# Side-chain recognition between a nanobody and RidA

The target is the enamine deaminase RidA from Pseudomonadota: MSRQFFGSHPQLKDGRRTPLSHAVRAGDYVYVSGQVPFGPDGKLVTSGFEDQVHQVIENLSNVLTEAGCTLSDVVKCTVWLEDVRNFVSFNDVYGQYFKENPPARSTVHSTLMVDAGVEIEAIAYKPL

The starting design is a nanobody of 119 residues: QVQLVESGGGLVQAGGSLRLSCGASGTISNIVYMGWYRQASGKQRELVASISSSGSTNYADSVKGRFTISRDNAKNTVYLQMNSLKPEDTAVYYCKATSLTDGKVYAYWGQGTQVTVSS

Modelled complex:
């Protein structure tokens, strides 16, 4: 059973490439790299925490689509929040996208590698 | 291909008011988020106001108390009432809508409408 790689070695704004793939399929599972709230213009969303959550989930959906999956195929999310006080508002936004049969989830406090309040990684299950 | 269309921008004196409107060129089902963003020349695009499908609203601190976002669910139209306008409110204002259909997220942006506030 071979692996498929999607969006490998993505380029940073300064021209350097990052040693990761946006997603990797291994058999029936797709592993999605942590998504941060970069908008379609390639800039970090700075307009507020809830807007960052919307953007992260949009980015997650776009990567899943590259791998032939949707949010409905997600079975596990890991969530990093920069500020524990955002947990309730995170759940309010997150729940608009993950309503029925939500994935298993870990949510932890952490500083991120970008100046953002939220990062989400996901694992999807979709047999070929 | 559905696009958002903004209207209501223009030139106004400081202290004045404008009402922006945003509607879709077609039908967008299951909208989870609508909002107004603005981008002043040479600056990053920033959230002005947002409204979720649950009716929850969010405002930038710089506009809180002066701007009001509202939504007409029957028309899937979002409005921004801008009162007590200041020169620093001068920007291109963009409408955004986010929908969720069959587990996939779609983002829709308008082309923007210019708001200019003179002193």
């Amino acid at each position: 059973m071979s692996r498929q790689f999607f969006g490998s070695h993505p380029q940073l704004k300064d021209g350097r490439r990052t040693p990761l793939s946006h997603a990797v399929r291994a058999g029936d599972y797709v592993y999605v790299s942590g998504q941060v709230p970069f908008g379609p213009d390639g800039k970090l969303v700075t307009s507020g925490f809830e807007d960052q959550v919307h953007q992260v989930i949009e980015n997650l959906s776009n990567v899943l689509t590259e791998a032939g999956c949707t949010l409905s195929d997600v079975v596990k999310c890991t969530v990093w929040l920069e500020d524990v006080r955002n947990f309730v508002s995170f759940n309010d936004v997150y729940g608009q996208y993950f309503k029925e049969n939500p994935p298993a989830r870990s949510t932890v406090h952490s500083t991120l590698m970008v100046d953002a309040g939220v990062e989400i990684e996901a694992i999807a299950y979709k047999p070929l | 291909q559905v696009q958002l269309v903004e209207s209501g921008g223009g030139l106004v004196q400081a202290g004045g008011s404008l009402r922006l409107s945003c509607g879709a060129s077609g039908t967008i089902s299951n909208i989870v988020y609508m909002g107004w963003y603005r981008q002043a020349s040479g600056k990053q695009r920033e959230l002005v106001a947002s409204i979720s499908s649950s009716g929850s609203t969010n405002y930038a601190d710089s506009v809180k108390g002066r701007f009001t976002i509202s939504r007409d669910n029957a028309k899937n139209t979002v409005y921004l009432q801008m009162n007590s306008l200041k020169p620093e409110d001068t920007a291109v204002y963009y409408c955004k809508a986010t929908s969720l259909t069959d587990g996939k997220v779609y983002a829709y942006w308008g082309q923007g409408t210019q708001v200019t506030v003179s002193s």

Both chains are numbered sequentially, without an antibody numbering scheme. All structures and effects on binding described here are computed, and none has been measured.

The nanobody sits against a largely helical face of RidA. Its Y33 and Y37 hydrogen-bond to target D51, and its K96 forms a salt bridge with target E58. Binder V32, T98 and L100 gather around target Y97, while CDR3 extends to target S61, T65 and L71. Each variant is made from the baseline, the best design so far, and compared with it.

1. N30S, Y33K and V105F are made together. Binder N30 grazes target K99, Y33 meets D51 and H54, and V105 lies against E58, S61 and Y97. The variant ranks far lower, and no reliable binding arrangement emerges. Phenylalanine may crowd the valine's site, or lysine may replace the ring poorly, but the effects cannot be separated.

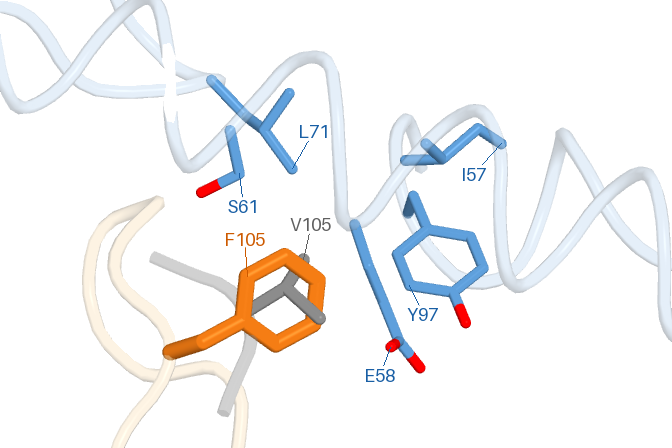
V105F near target E58, S61 and Y97, with the old side chain gray, the new one orange and target residues blue. Each close-up shows one of several predicted models, with close polar atoms joined by dashes; some don't hold up in repeat predictions, and the text doesn't count them.

2. N58T changes a CDR2 residue in faint contact with target E50. Predicted binding is essentially unchanged. The threonine rests against target D51 and hydrogen-bonds to it, perhaps only replacing bonds that both groups would otherwise make with water.

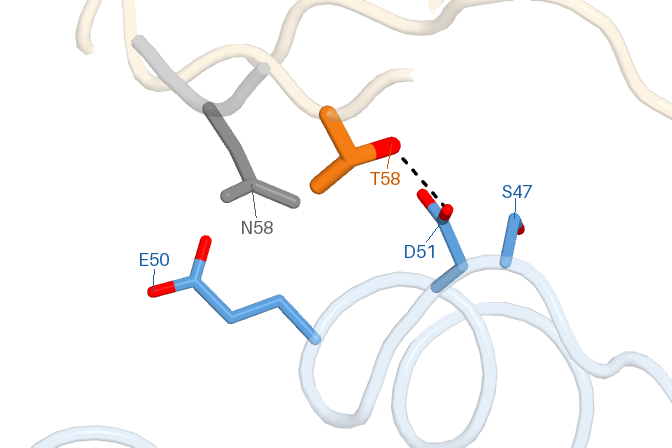
N58T beside target S47, E50 and D51.

3. S29T adds a methyl group to a CDR1 residue with no lasting target contact. The variant ranks level with the baseline. Threonine also stays clear of RidA, which probably explains the indifference.

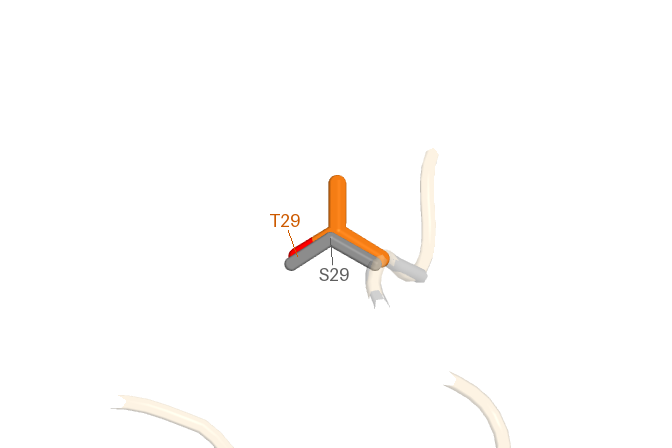
S29T, with no target residue close enough to draw.

4. G103Y, V105G and A107V all alter CDR3. Binder G103 makes a backbone hydrogen bond with target L71, V105 sits among E58, S61 and Y97, and A107 brushes E58. Binding is predicted to be severely impaired, and the complex cannot be modelled with confidence. Added bulk at 103 and the missing side chain at 105 could each unseat the loop.

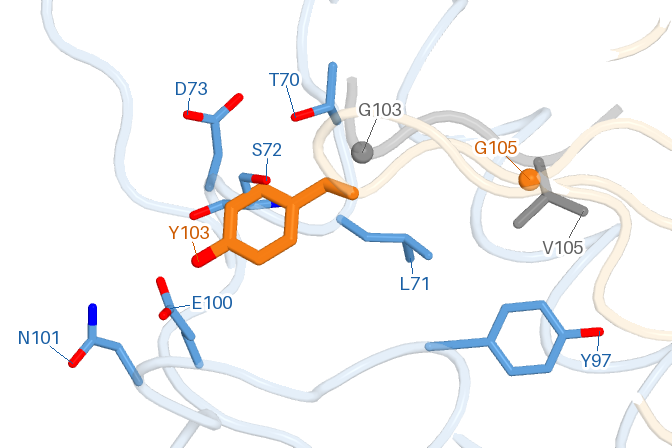
G103Y and V105G laid onto the baseline's pose, near target T70, L71, S72 and Y97.

5. V32E, Y33N and V105T replace the binder residues touching target Y97, D51 with H54, and the pocket around S61, respectively. This variant falls far down the ranking and has no dependable pose. Together the changes probably remove too much nonpolar surface.

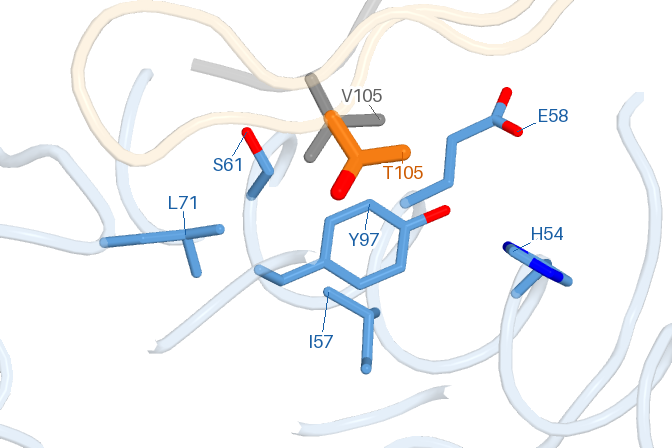
V105T laid onto the baseline's pose, near target I57, E58, S61, L71 and Y97.

6. V105I enlarges the valine that touches target E58, S61 and Y97 and bonds through its backbone to S61. The change is predicted to impair binding. Isoleucine keeps these contacts and also reaches target I57 and L71, so the contacts do not explain the loss; its shape may fit with some strain.

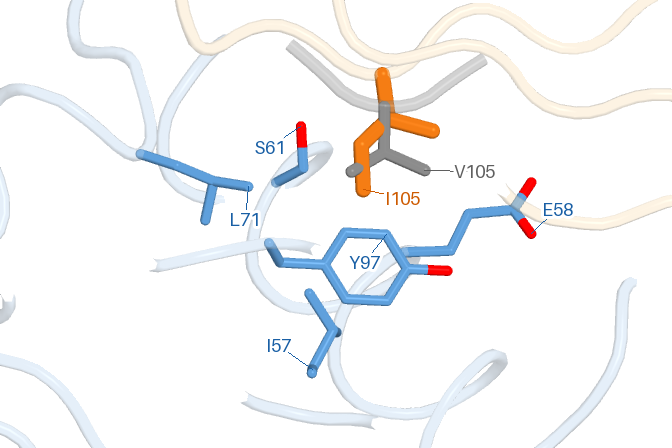
V105I among target I57, E58, S61, L71 and Y97.

7. S52N replaces a CDR2 serine that just reaches target Q96. The ranking hardly moves. Asparagine hydrogen-bonds to target H54, apparently with no net gain.

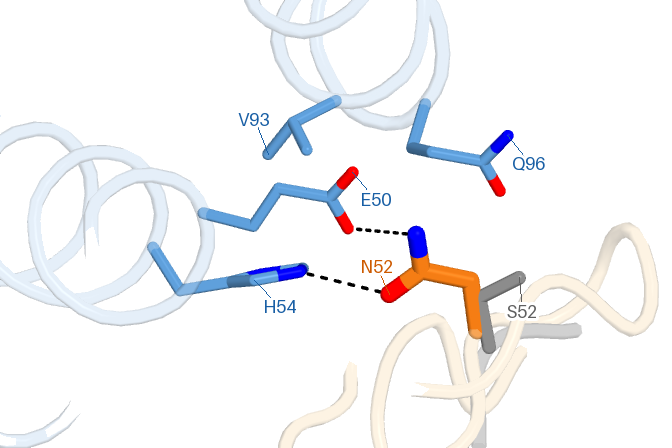
S52N near target E50, H54 and Q96.

8. G103T gives a side chain to the glycine whose backbone pairs with that of target L71. The variant ranks lower. Threonine retains the pairing, touches L71 and S72, and adds hydrogen bonds to T70 and S72. The loop may need a backbone shape that glycine adopts more easily.

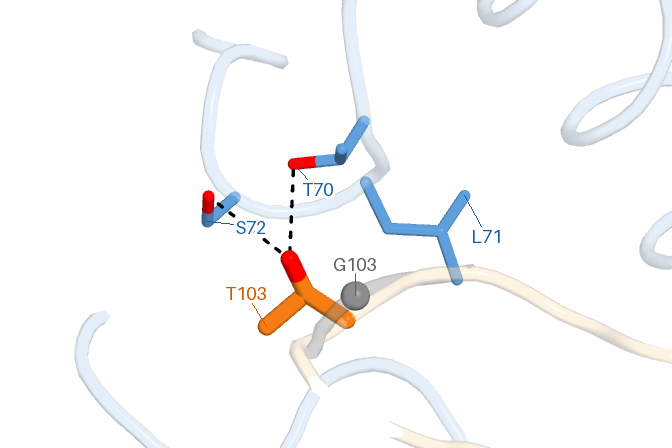
G103T beside target T70, L71 and S72.

9. T98L changes a CDR3 threonine resting against target Y97. It is predicted to improve binding and is carried into the baseline. Leucine lies against target E58 instead, where its longer, nonpolar side chain plausibly covers the glutamate's methylene groups.

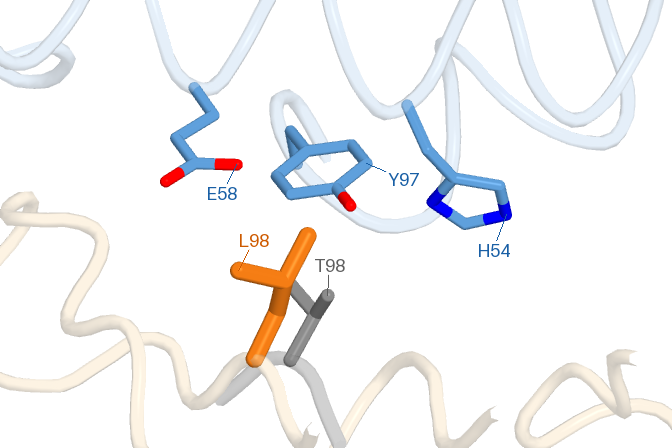
T98L among target H54, E58 and Y97.

10. S50Y, S56K and N58R remodel CDR2. In the baseline, S50 hydrogen-bonds to target D51, S56 bonds to E50, and N58 skims both. The combination ranks lower. Binder Y50 now bonds to E50, K56 and R58 form salt bridges with target D92 and E50, and L98 gains contact with H54. These charge pairs may not repay the cost of ordering long side chains and losing the serine bonds.

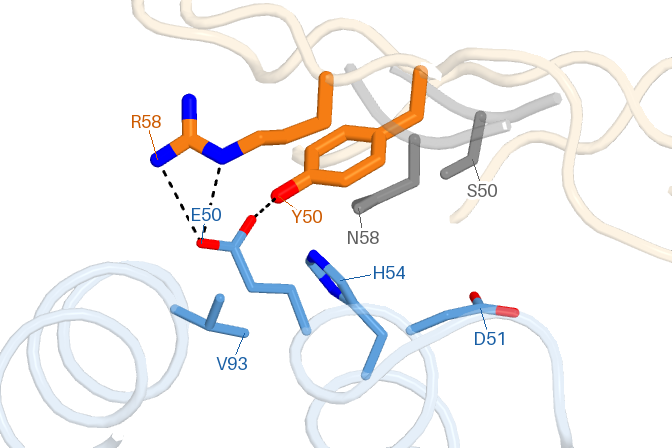
S50Y and N58R near target E50, D51 and H54.

11. L98A shortens the leucine lying against target E58. Weaker binding is predicted. Alanine makes no persistent target contact, which suggests that the position needs reach.

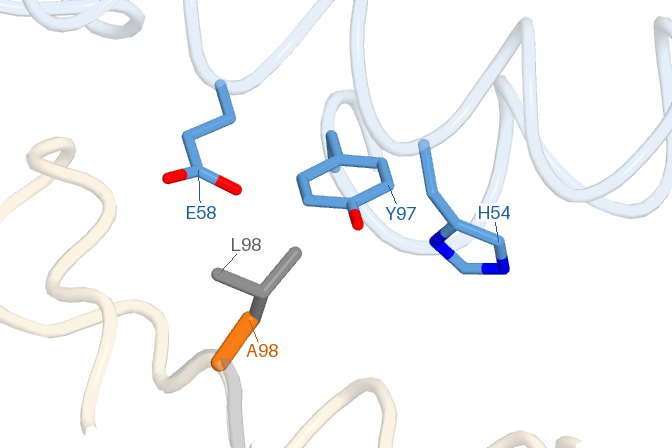
L98A near target H54, E58 and Y97.

12. L98I swaps the same leucine, beside target E58, for its isomer. The variant ranks below the baseline. Isoleucine touches target H54 and Y97 instead, and the binder loses its Q44 contact with K43 and the hydrogen bonds from S50 to D51 and S53 to Q96. Branching near the backbone, a feature shared with the original threonine, seems less suitable here.

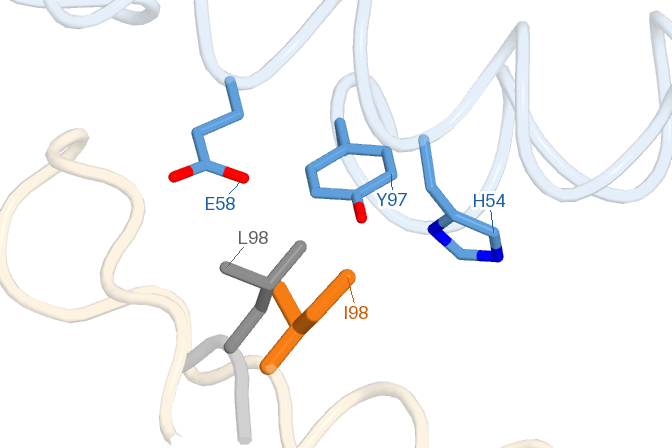
L98I near target H54, E58 and Y97.

13. L100I makes the same swap in a CDR3 residue touching target Y97. Predicted binding holds steady. Isoleucine keeps the contact, so this site appears to accept either shape.

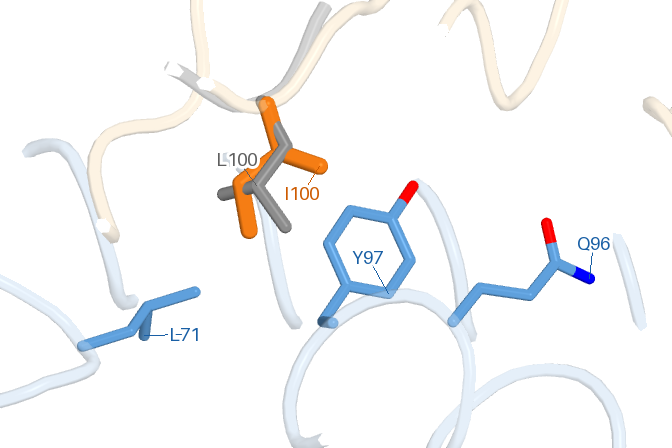
L100I near target L71, Q96 and Y97.

14. Y33F, K96R and V105L alter the binder's tyrosine at target D51 and H54, its lysine paired with E58, and its valine beside S61. The variant ranks about the same as the baseline. F33 keeps H54 but cannot bond to D51, R96 preserves the salt bridge, and L105 reaches L71 while losing the backbone bond to S61. Elsewhere, binder N58 gains a bond to E50 and K104 leaves T65. Gains and losses may cancel.

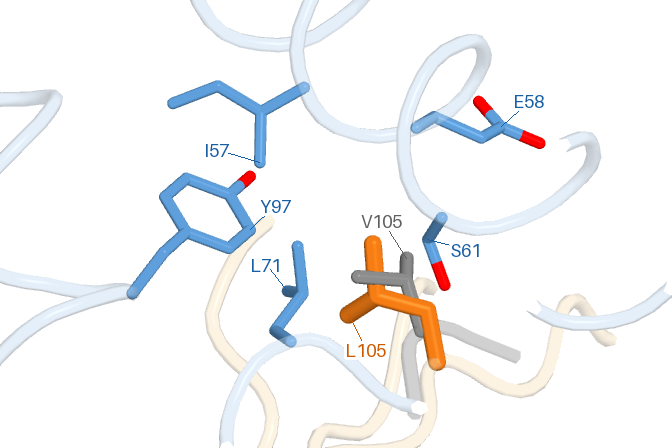
V105L among target I57, E58, S61, L71 and Y97.

15. S29T, Y33F and S54D are combined. Binder S29 has no regular target partner, Y33 engages D51 and H54, and S54 grazes Q96. Binding is predicted to improve greatly, and all three changes enter the baseline. T29 remains free, F33 keeps only H54, and D54 still grazes Q96. The binder's S56 loses its bond to E50, but in the framework Y37 and R45 now meet target P40, and Q44 bonds to the backbone of D41. The nanobody may have settled into a better position, though no single change can be credited.

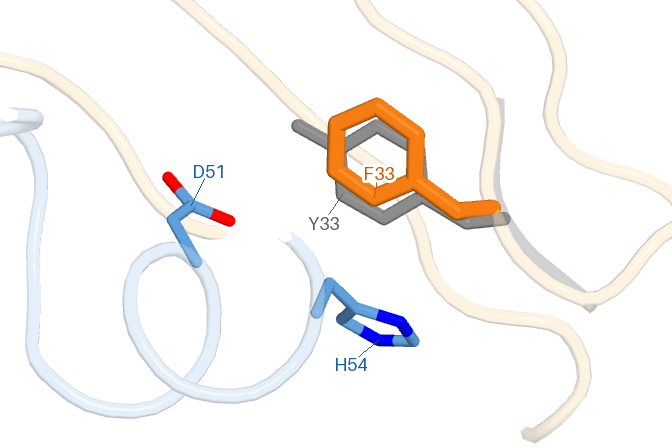
Y33F beside target D51 and H54.

16. F33R, D54S and A107V replace the binder's ring against target H54 and the residues lightly touching Q96 and E58. The result ranks far lower. R33 forms a salt bridge with D51 and bonds to H54, S54 loses touch with the target, and V107 and L98 meet E58 and H54, respectively. The framework contacts of Y37 with P40 and Q44 with D41 disappear, a loss that may outweigh these additions.

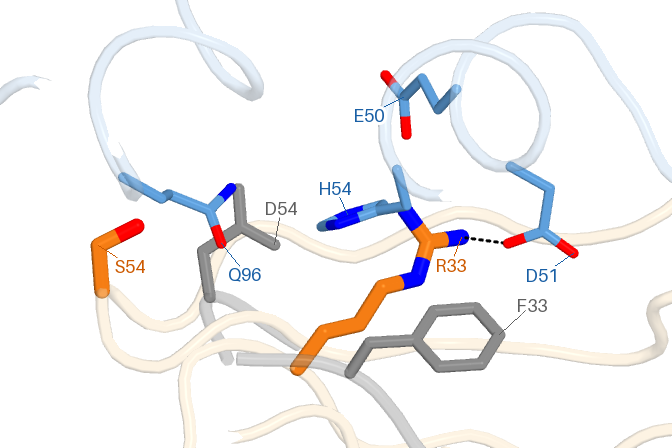
F33R and D54S near target E50, D51, H54 and Q96.

17. F33L alone replaces the phenylalanine against target H54. It is predicted to impair binding sharply. Leucine still touches H54, but binder Q44 loses its bond to D41, R45 leaves P40, and E46 leaves K43. A flat ring against the histidine probably helps position the whole nanobody.

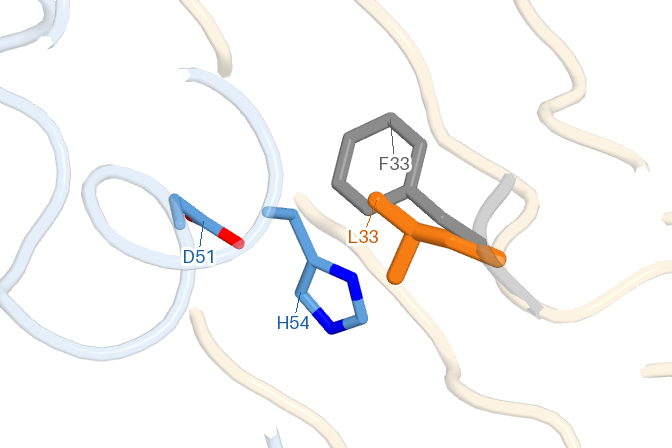
F33L beside target D51 and H54.

The best design overall is variant 15, which carries S29T, Y33F, S54D and T98L. It ranks far higher than the start, and its interface is predicted with confidence: QVQLVESGGGLVQAGGSLRLSCGASGTITNIVFMGWYRQASGKQRELVASISSDGSTNYADSVKGRFTISRDNAKNTVYLQMNSLKPEDTAVYYCKALSLTDGKVYAYWGQGTQVTVSS

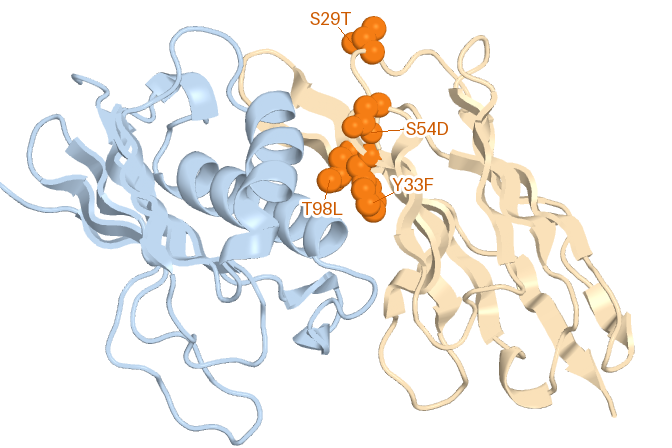
The final complex, with the target pale blue, the binder pale orange and side chains that differ from the start as orange spheres.

The predictions favor a binder with an aromatic ring at 33 against target H54, leucine at 98 against E58, and a positive side chain at 96 to pair with that glutamate. Nonpolar residues at 32 and 100 cover target Y97, with leucine or isoleucine acceptable at 100. In CDR3, glycine is preferred to threonine at 103, beside target L71, and valine to isoleucine at 105, beside S61. The best model also has CDR2 serines bonding to target D51, H54 and Q96, and framework residues 37 and 44 to 46 against P40, D41 and K43.

The predictions disfavor losing the ring at 33, and shortening residue 98 or branching it near the backbone. They also give little reason to add polar contacts for their own sake, since new hydrogen bonds and salt bridges repeatedly appear in variants that rank no higher.